Mutating a nanobody against a PNKP phosphatase domain protein

The target is a polynucleotide kinase PNKP phosphatase domain-containing protein, possibly a single domain of it.

Target sequence: MNTLLPAAVLVDIDGTLAARVTDRSPYDWHRVGEDAPVAAVVTVVRALHAAGHRIVVVSGRDDECRRQTESWLTHHLDVPYDELLMRRARDNRRDAVVKRELYKRHIRDRYDVQFVLDDRDQVVRMWRELGLVCFQVAPGNF

Starting nanobody, numbered sequentially rather than by an antibody scheme: QVQLQESGGGLVQAGGSLRLSCAASGNTLSDKLMGWYRQAPGKEREFVAAIYPDGITDYADSVKGRFTISRDNAKNTVYLQMNSLKPEDTAVYYCASFLNGYWGQGTQVTVSS

All structures here are predictions, and each mutation's effect comes from comparing modelled interfaces, not from measurement.

Mutant 1. The nanobody takes D58N in CDR2 and F98Y in CDR3, and predicted binding is weaker than for the starting design, the first incumbent. Before the change, D58 hydrogen-bonds to S71 and H75 on a target helix, while F98 rests against the target's T74, P80 and Y81. The mutant cannot be placed reliably, so its new contacts are unknown. Asparagine removes a charge that may strengthen those hydrogen bonds, and tyrosine adds a hydroxyl where there may be no room or partner for it. Either could be responsible, and neither is kept.

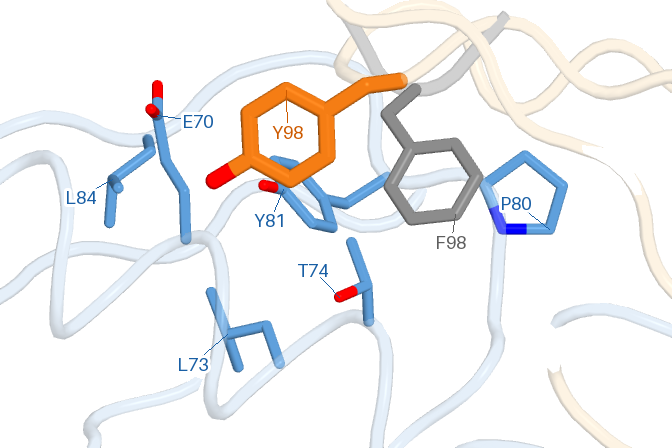
F98Y laid onto the incumbent's pose near target T74, P80 and Y81, with the old side chain gray, the new one orange and target residues blue. Each close-up shows one of several predicted models, with close polar atoms joined by dashes; the text follows the consensus of the predictions, so the two can differ.

Mutant 2. L33P in CDR1 together with I56Y in CDR2 is disfavored by the calculation. In the incumbent, L33 lies against target E70 and I56 against target R67, neighbors along the same helix. Proline shortens one side chain and restricts its backbone, while tyrosine makes the other larger and aromatic. No dependable binding geometry emerges, and this pair alone cannot show which mutation does the damage.

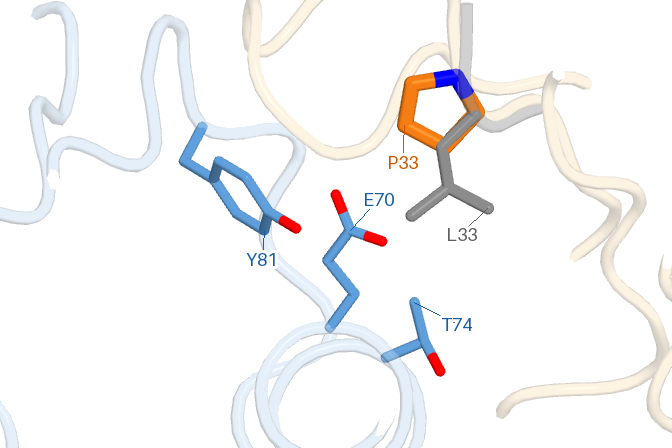
L33P superimposed on the incumbent's pose, with target E70, T74 and Y81.

Mutant 3. With Y52S in CDR2, the modelled interface deteriorates. The original tyrosine lies across target R67 and E70 and hydrogen-bonds to the backbone of S71. Serine retains a hydroxyl but has neither the ring's surface nor its reach. The mutant's position on the target is uncertain, so lost coverage of the helix is a plausible explanation rather than a visible one.

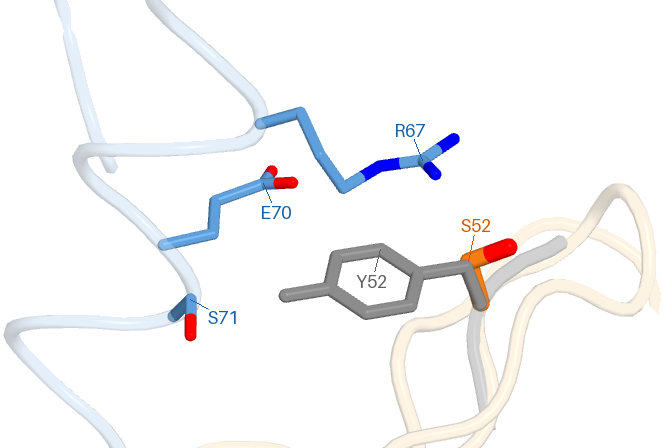
Y52S set onto the incumbent's pose beside target R67, E70 and S71.

Mutant 4. L33P on its own gives weaker predicted binding. The model finds no convincing arrangement for the complex, leaving open what becomes of the leucine's contact with target E70. Proline may cover that residue less well or alter the shape of CDR1. Since it is harmful alone in the starting design, it could account for the result of mutant 2 without any contribution from I56Y.

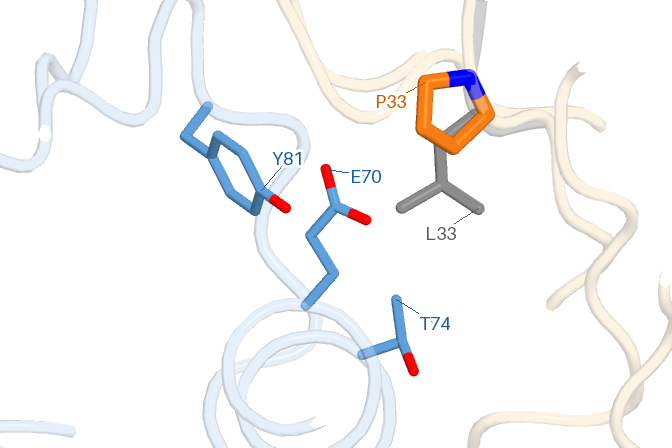
L33P overlaid on the incumbent's pose, facing target E70, T74 and Y81.

Mutant 5. The calculation disfavors N100D in CDR3. N100 only grazes target R54 and D82, and the mutant has no trustworthy placement. An aspartate could in principle pair with the arginine, but it also brings a negative charge near D82. Repulsion is one possibility, though such faint original contacts do not settle the cause. The starting design remains the incumbent.

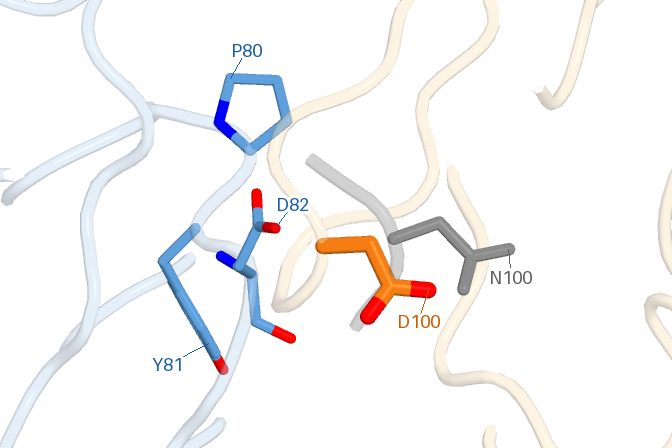
N100D placed on the incumbent's pose near target P80, Y81 and D82.

Mutant 6. Y52L makes predicted binding weaker. Leucine offers more nonpolar surface than serine, but it cannot reproduce the tyrosine's hydrogen bond to the backbone of target S71, nor present a flat ring to R67 and E70. Again the complex is too uncertain for new contacts to be read. Taken with Y52S, this suggests that neither a short polar group nor a greasy one replaces tyrosine here.

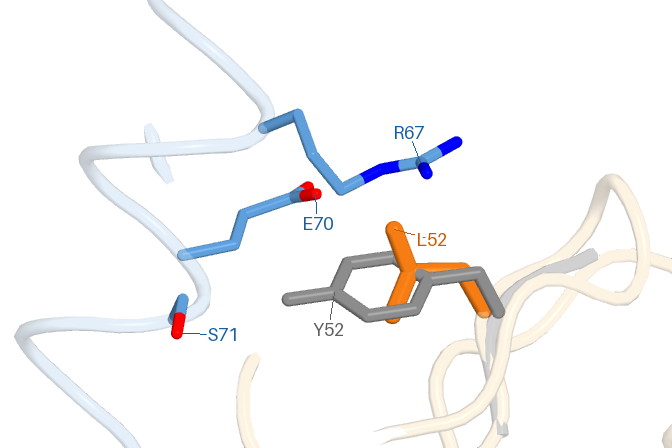
Y52L laid over the incumbent's pose, with target R67, E70 and S71.

Mutant 7. L33P is combined with L99G in CDR3, and the modelled interface improves greatly. P33 sits against target E70, as the leucine did. L99 only brushed target Y81 and D82, whereas G99 forms a hydrogen bond from its own backbone to that of Y81. Losing the side chain probably lets CDR3 bend and approach the target loop closely enough for the main chains to pair.

Other nanobody residues adjust too. Y52 exchanges its hydrogen bond to the S71 backbone for one to T74 and now leans on S71, D54 settles against R67, and A96 loses contact with P80. This mutant differs from mutant 4 only by L99G, so the glycine makes the difference when P33 is present. Whether proline helps or is merely tolerated is unknown, because L99G is not tested alone. Both mutations are carried forward in the new incumbent.

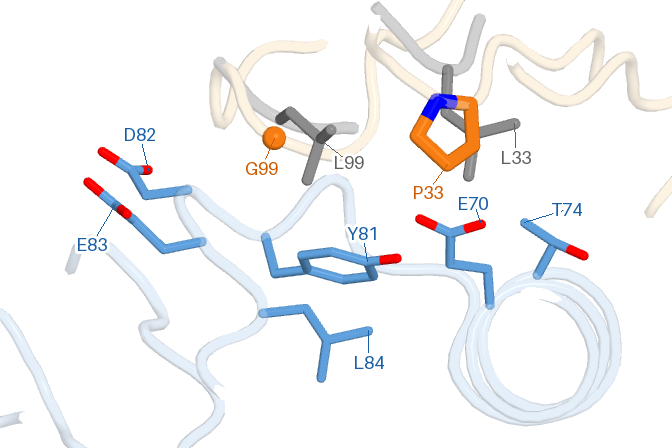
L99G and L33P, shown with target E70, T74, Y81 and D82.

Mutant 8. Y52L paired with G101D in CDR3 is strongly disfavored by the calculation. In the incumbent, Y52 covers target R67, E70 and S71 and hydrogen-bonds to T74. G101 uses its backbone to hydrogen-bond with target H49 and R54 and with the main chain of P80 and Y81. An aspartate could crowd this close approach and would add negative charge near target D82. However, the mutant yields no reliable complex, and Y52L was already unfavorable in the starting design, so the loss cannot be assigned to one mutation.

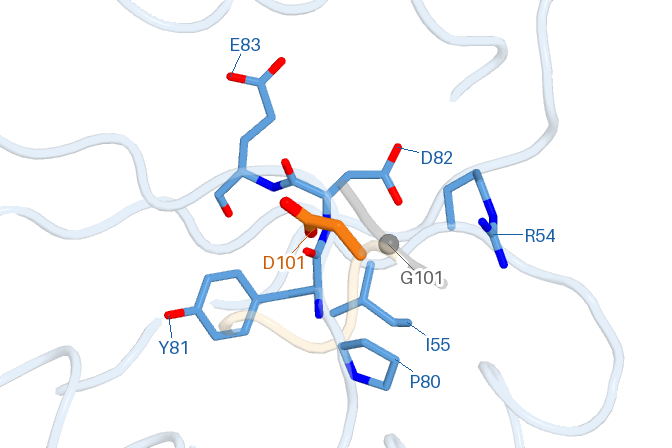
G101D superimposed on the incumbent's pose among target R54, P80, Y81 and D82.

Mutant 9. After G99D, predicted binding is much weaker. The glycine's contribution is its backbone hydrogen bond to target Y81, and with aspartate the model no longer settles on a binding mode. Repulsion from target D82 may play a part, but uncharged leucine is also much poorer than glycine here. The simplest inference covering both is that a side chain at position 99 obstructs the close backbone pairing.

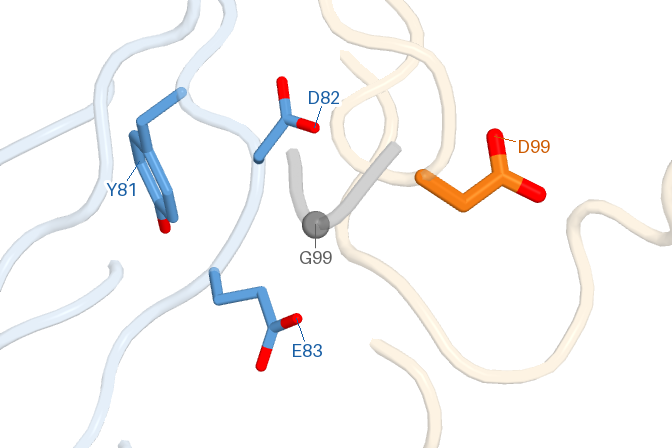
G99D beside target Y81, D82 and E83.

Mutant 10. The modelled interface deteriorates sharply with D54W in CDR2. D54 lies against target R67 and forms a salt bridge with it. Tryptophan can stack on an arginine, but it supplies no complementary charge and needs far more space. The mutant's placement is unresolved, so the lost salt bridge and the added bulk both remain candidate causes.

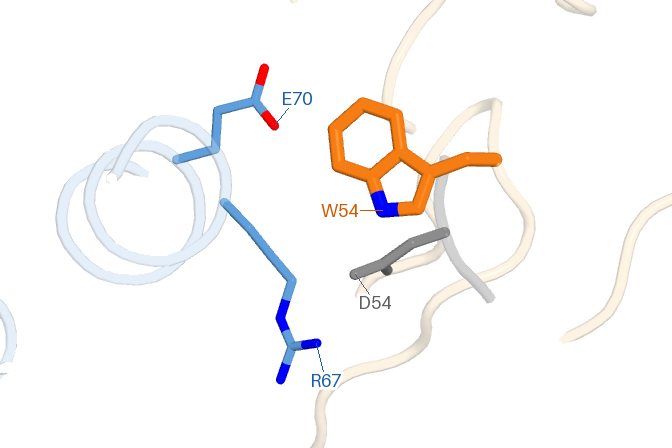
D54W with target R67 and E70.

Mutant 11. Y52M is disfavored by the calculation. Methionine still reaches target R67, E70 and S71, but the hydrogen bond to T74 is gone. The loss spreads along the nanobody's CDR2: I56 leaves R67, while D58 gives up its hydrogen bond to S71 and no longer rests against H75. This suggests that the tyrosine's rigid ring and hydroxyl help seat the whole loop on the helix, which would also fit the serine and leucine results.

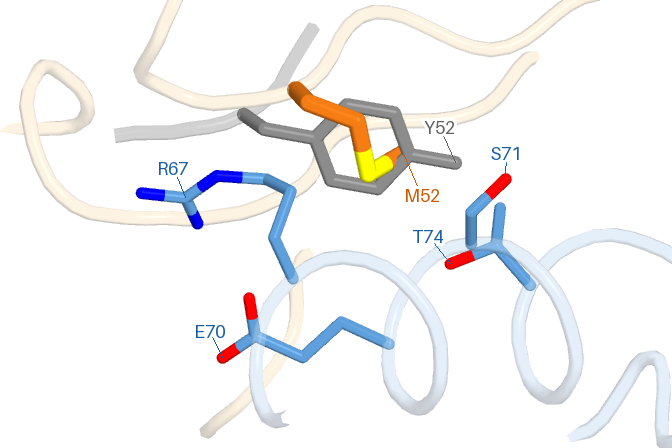
Y52M alongside target R67, E70, S71 and T74.

Mutant 12. Y52E leaves predicted binding about the same. The nanobody, however, adopts a different pose. In place of the tyrosine's contacts with target R67, E70, S71 and T74, the glutamate touches and hydrogen-bonds to target Y27. The tie therefore compares two different interfaces and does not show that glutamate suits the original site, where it would sit near the like charge of E70. The incumbent keeps Y52.

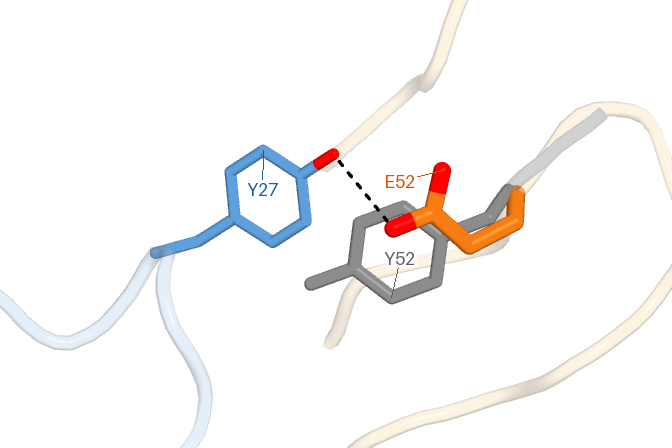
Y52E near target Y27, with the incumbent laid onto the new pose.

Mutant 13. G101S results in much weaker predicted binding. Serine preserves the backbone hydrogen bond to target H49, and its side chain adds hydrogen bonds to D82 and the backbone of P80. But the main-chain pairing with P80 and Y81 disappears, and the hydrogen bond to R54 becomes a simple contact. The new bonds evidently do not compensate. Even a small side chain seems to disturb the backbone geometry that glycine allows, a reading consistent with the G101D double mutant.

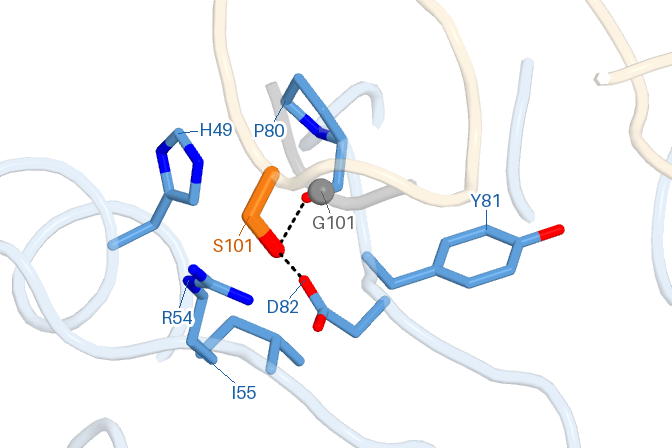
G101S surrounded by target H49, R54, P80, Y81 and D82.

Mutant 14. With I56Y alone, the modelled interface improves. Tyrosine contacts target R67 just as isoleucine did, and the nanobody's Y52 now also presses against T74. An aromatic face suits arginine's flat, positively charged end and may help CDR2 sit more snugly, although a specific stacking interaction is only an inference. The mutation was part of the disfavored mutant 2, but there it came with L33P and without G99. It is kept, and this mutant becomes the incumbent.

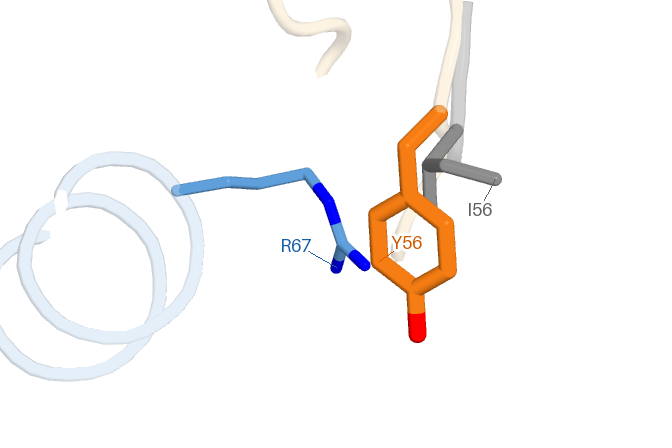
I56Y next to target R67.

Mutant 15. Y59F in CDR2 leaves the modelled interface essentially unchanged. Y59 makes only a glancing contact with target H75, and phenylalanine has no persistent contact with the target. The hydroxyl appears to matter little at this peripheral position, and the mutation is not adopted.

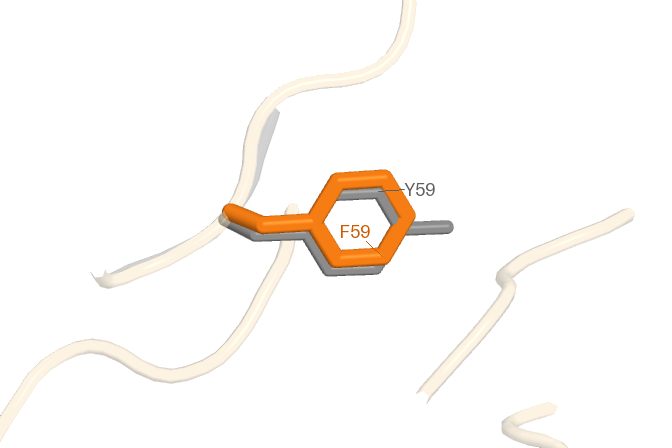
Y59F, with no target residue close enough to be drawn.

The best design overall is mutant 14, which carries L33P, I56Y and L99G. Its predicted binding is much stronger than that of the starting nanobody, though confidence in the modelled interface is only moderate.

Final sequence: QVQLQESGGGLVQAGGSLRLSCAASGNTLSDKPMGWYRQAPGKEREFVAAIYPDGYTDYADSVKGRFTISRDNAKNTVYLQMNSLKPEDTAVYYCASFGNGYWGQGTQVTVSS

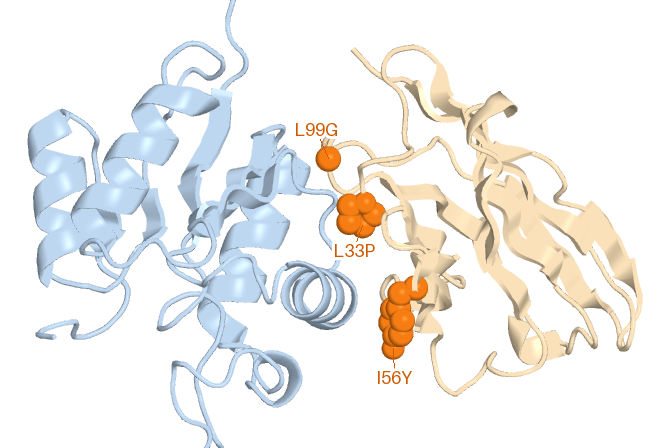
The whole final complex, with the target pale blue, the nanobody pale orange and the side chains that differ from the start as orange spheres.

The predictions favor a binder that grips two adjoining features of this target. On the helix from R67 to H75, they prefer tyrosine at nanobody position 52 for coverage and a hydrogen bond to T74, with aspartate at 54 and tyrosine at 56 both meeting R67. D58 supplies hydrogen bonds to S71 and H75. P33 is compatible with target E70 when G99 is present, but has no demonstrated benefit of its own.

At the target loop from D78 to D82, the predictions favor close backbone contact, with glycines at nanobody positions 99 and 101 pairing with the main chain of Y81. Aromatic residues complete the surface: F98 against target T74 and V79 to Y81, Y102 against R54, and the framework's Y37, F47 and W103 across T74, H75, D78 and P80. None of these aromatics is tested individually.

The calculations argue against side chains at 99 or 101, aspartate at 100, tryptophan in place of the salt-bridging D54, and smaller or nonaromatic residues at 52, which either weaken predicted binding or shift the pose.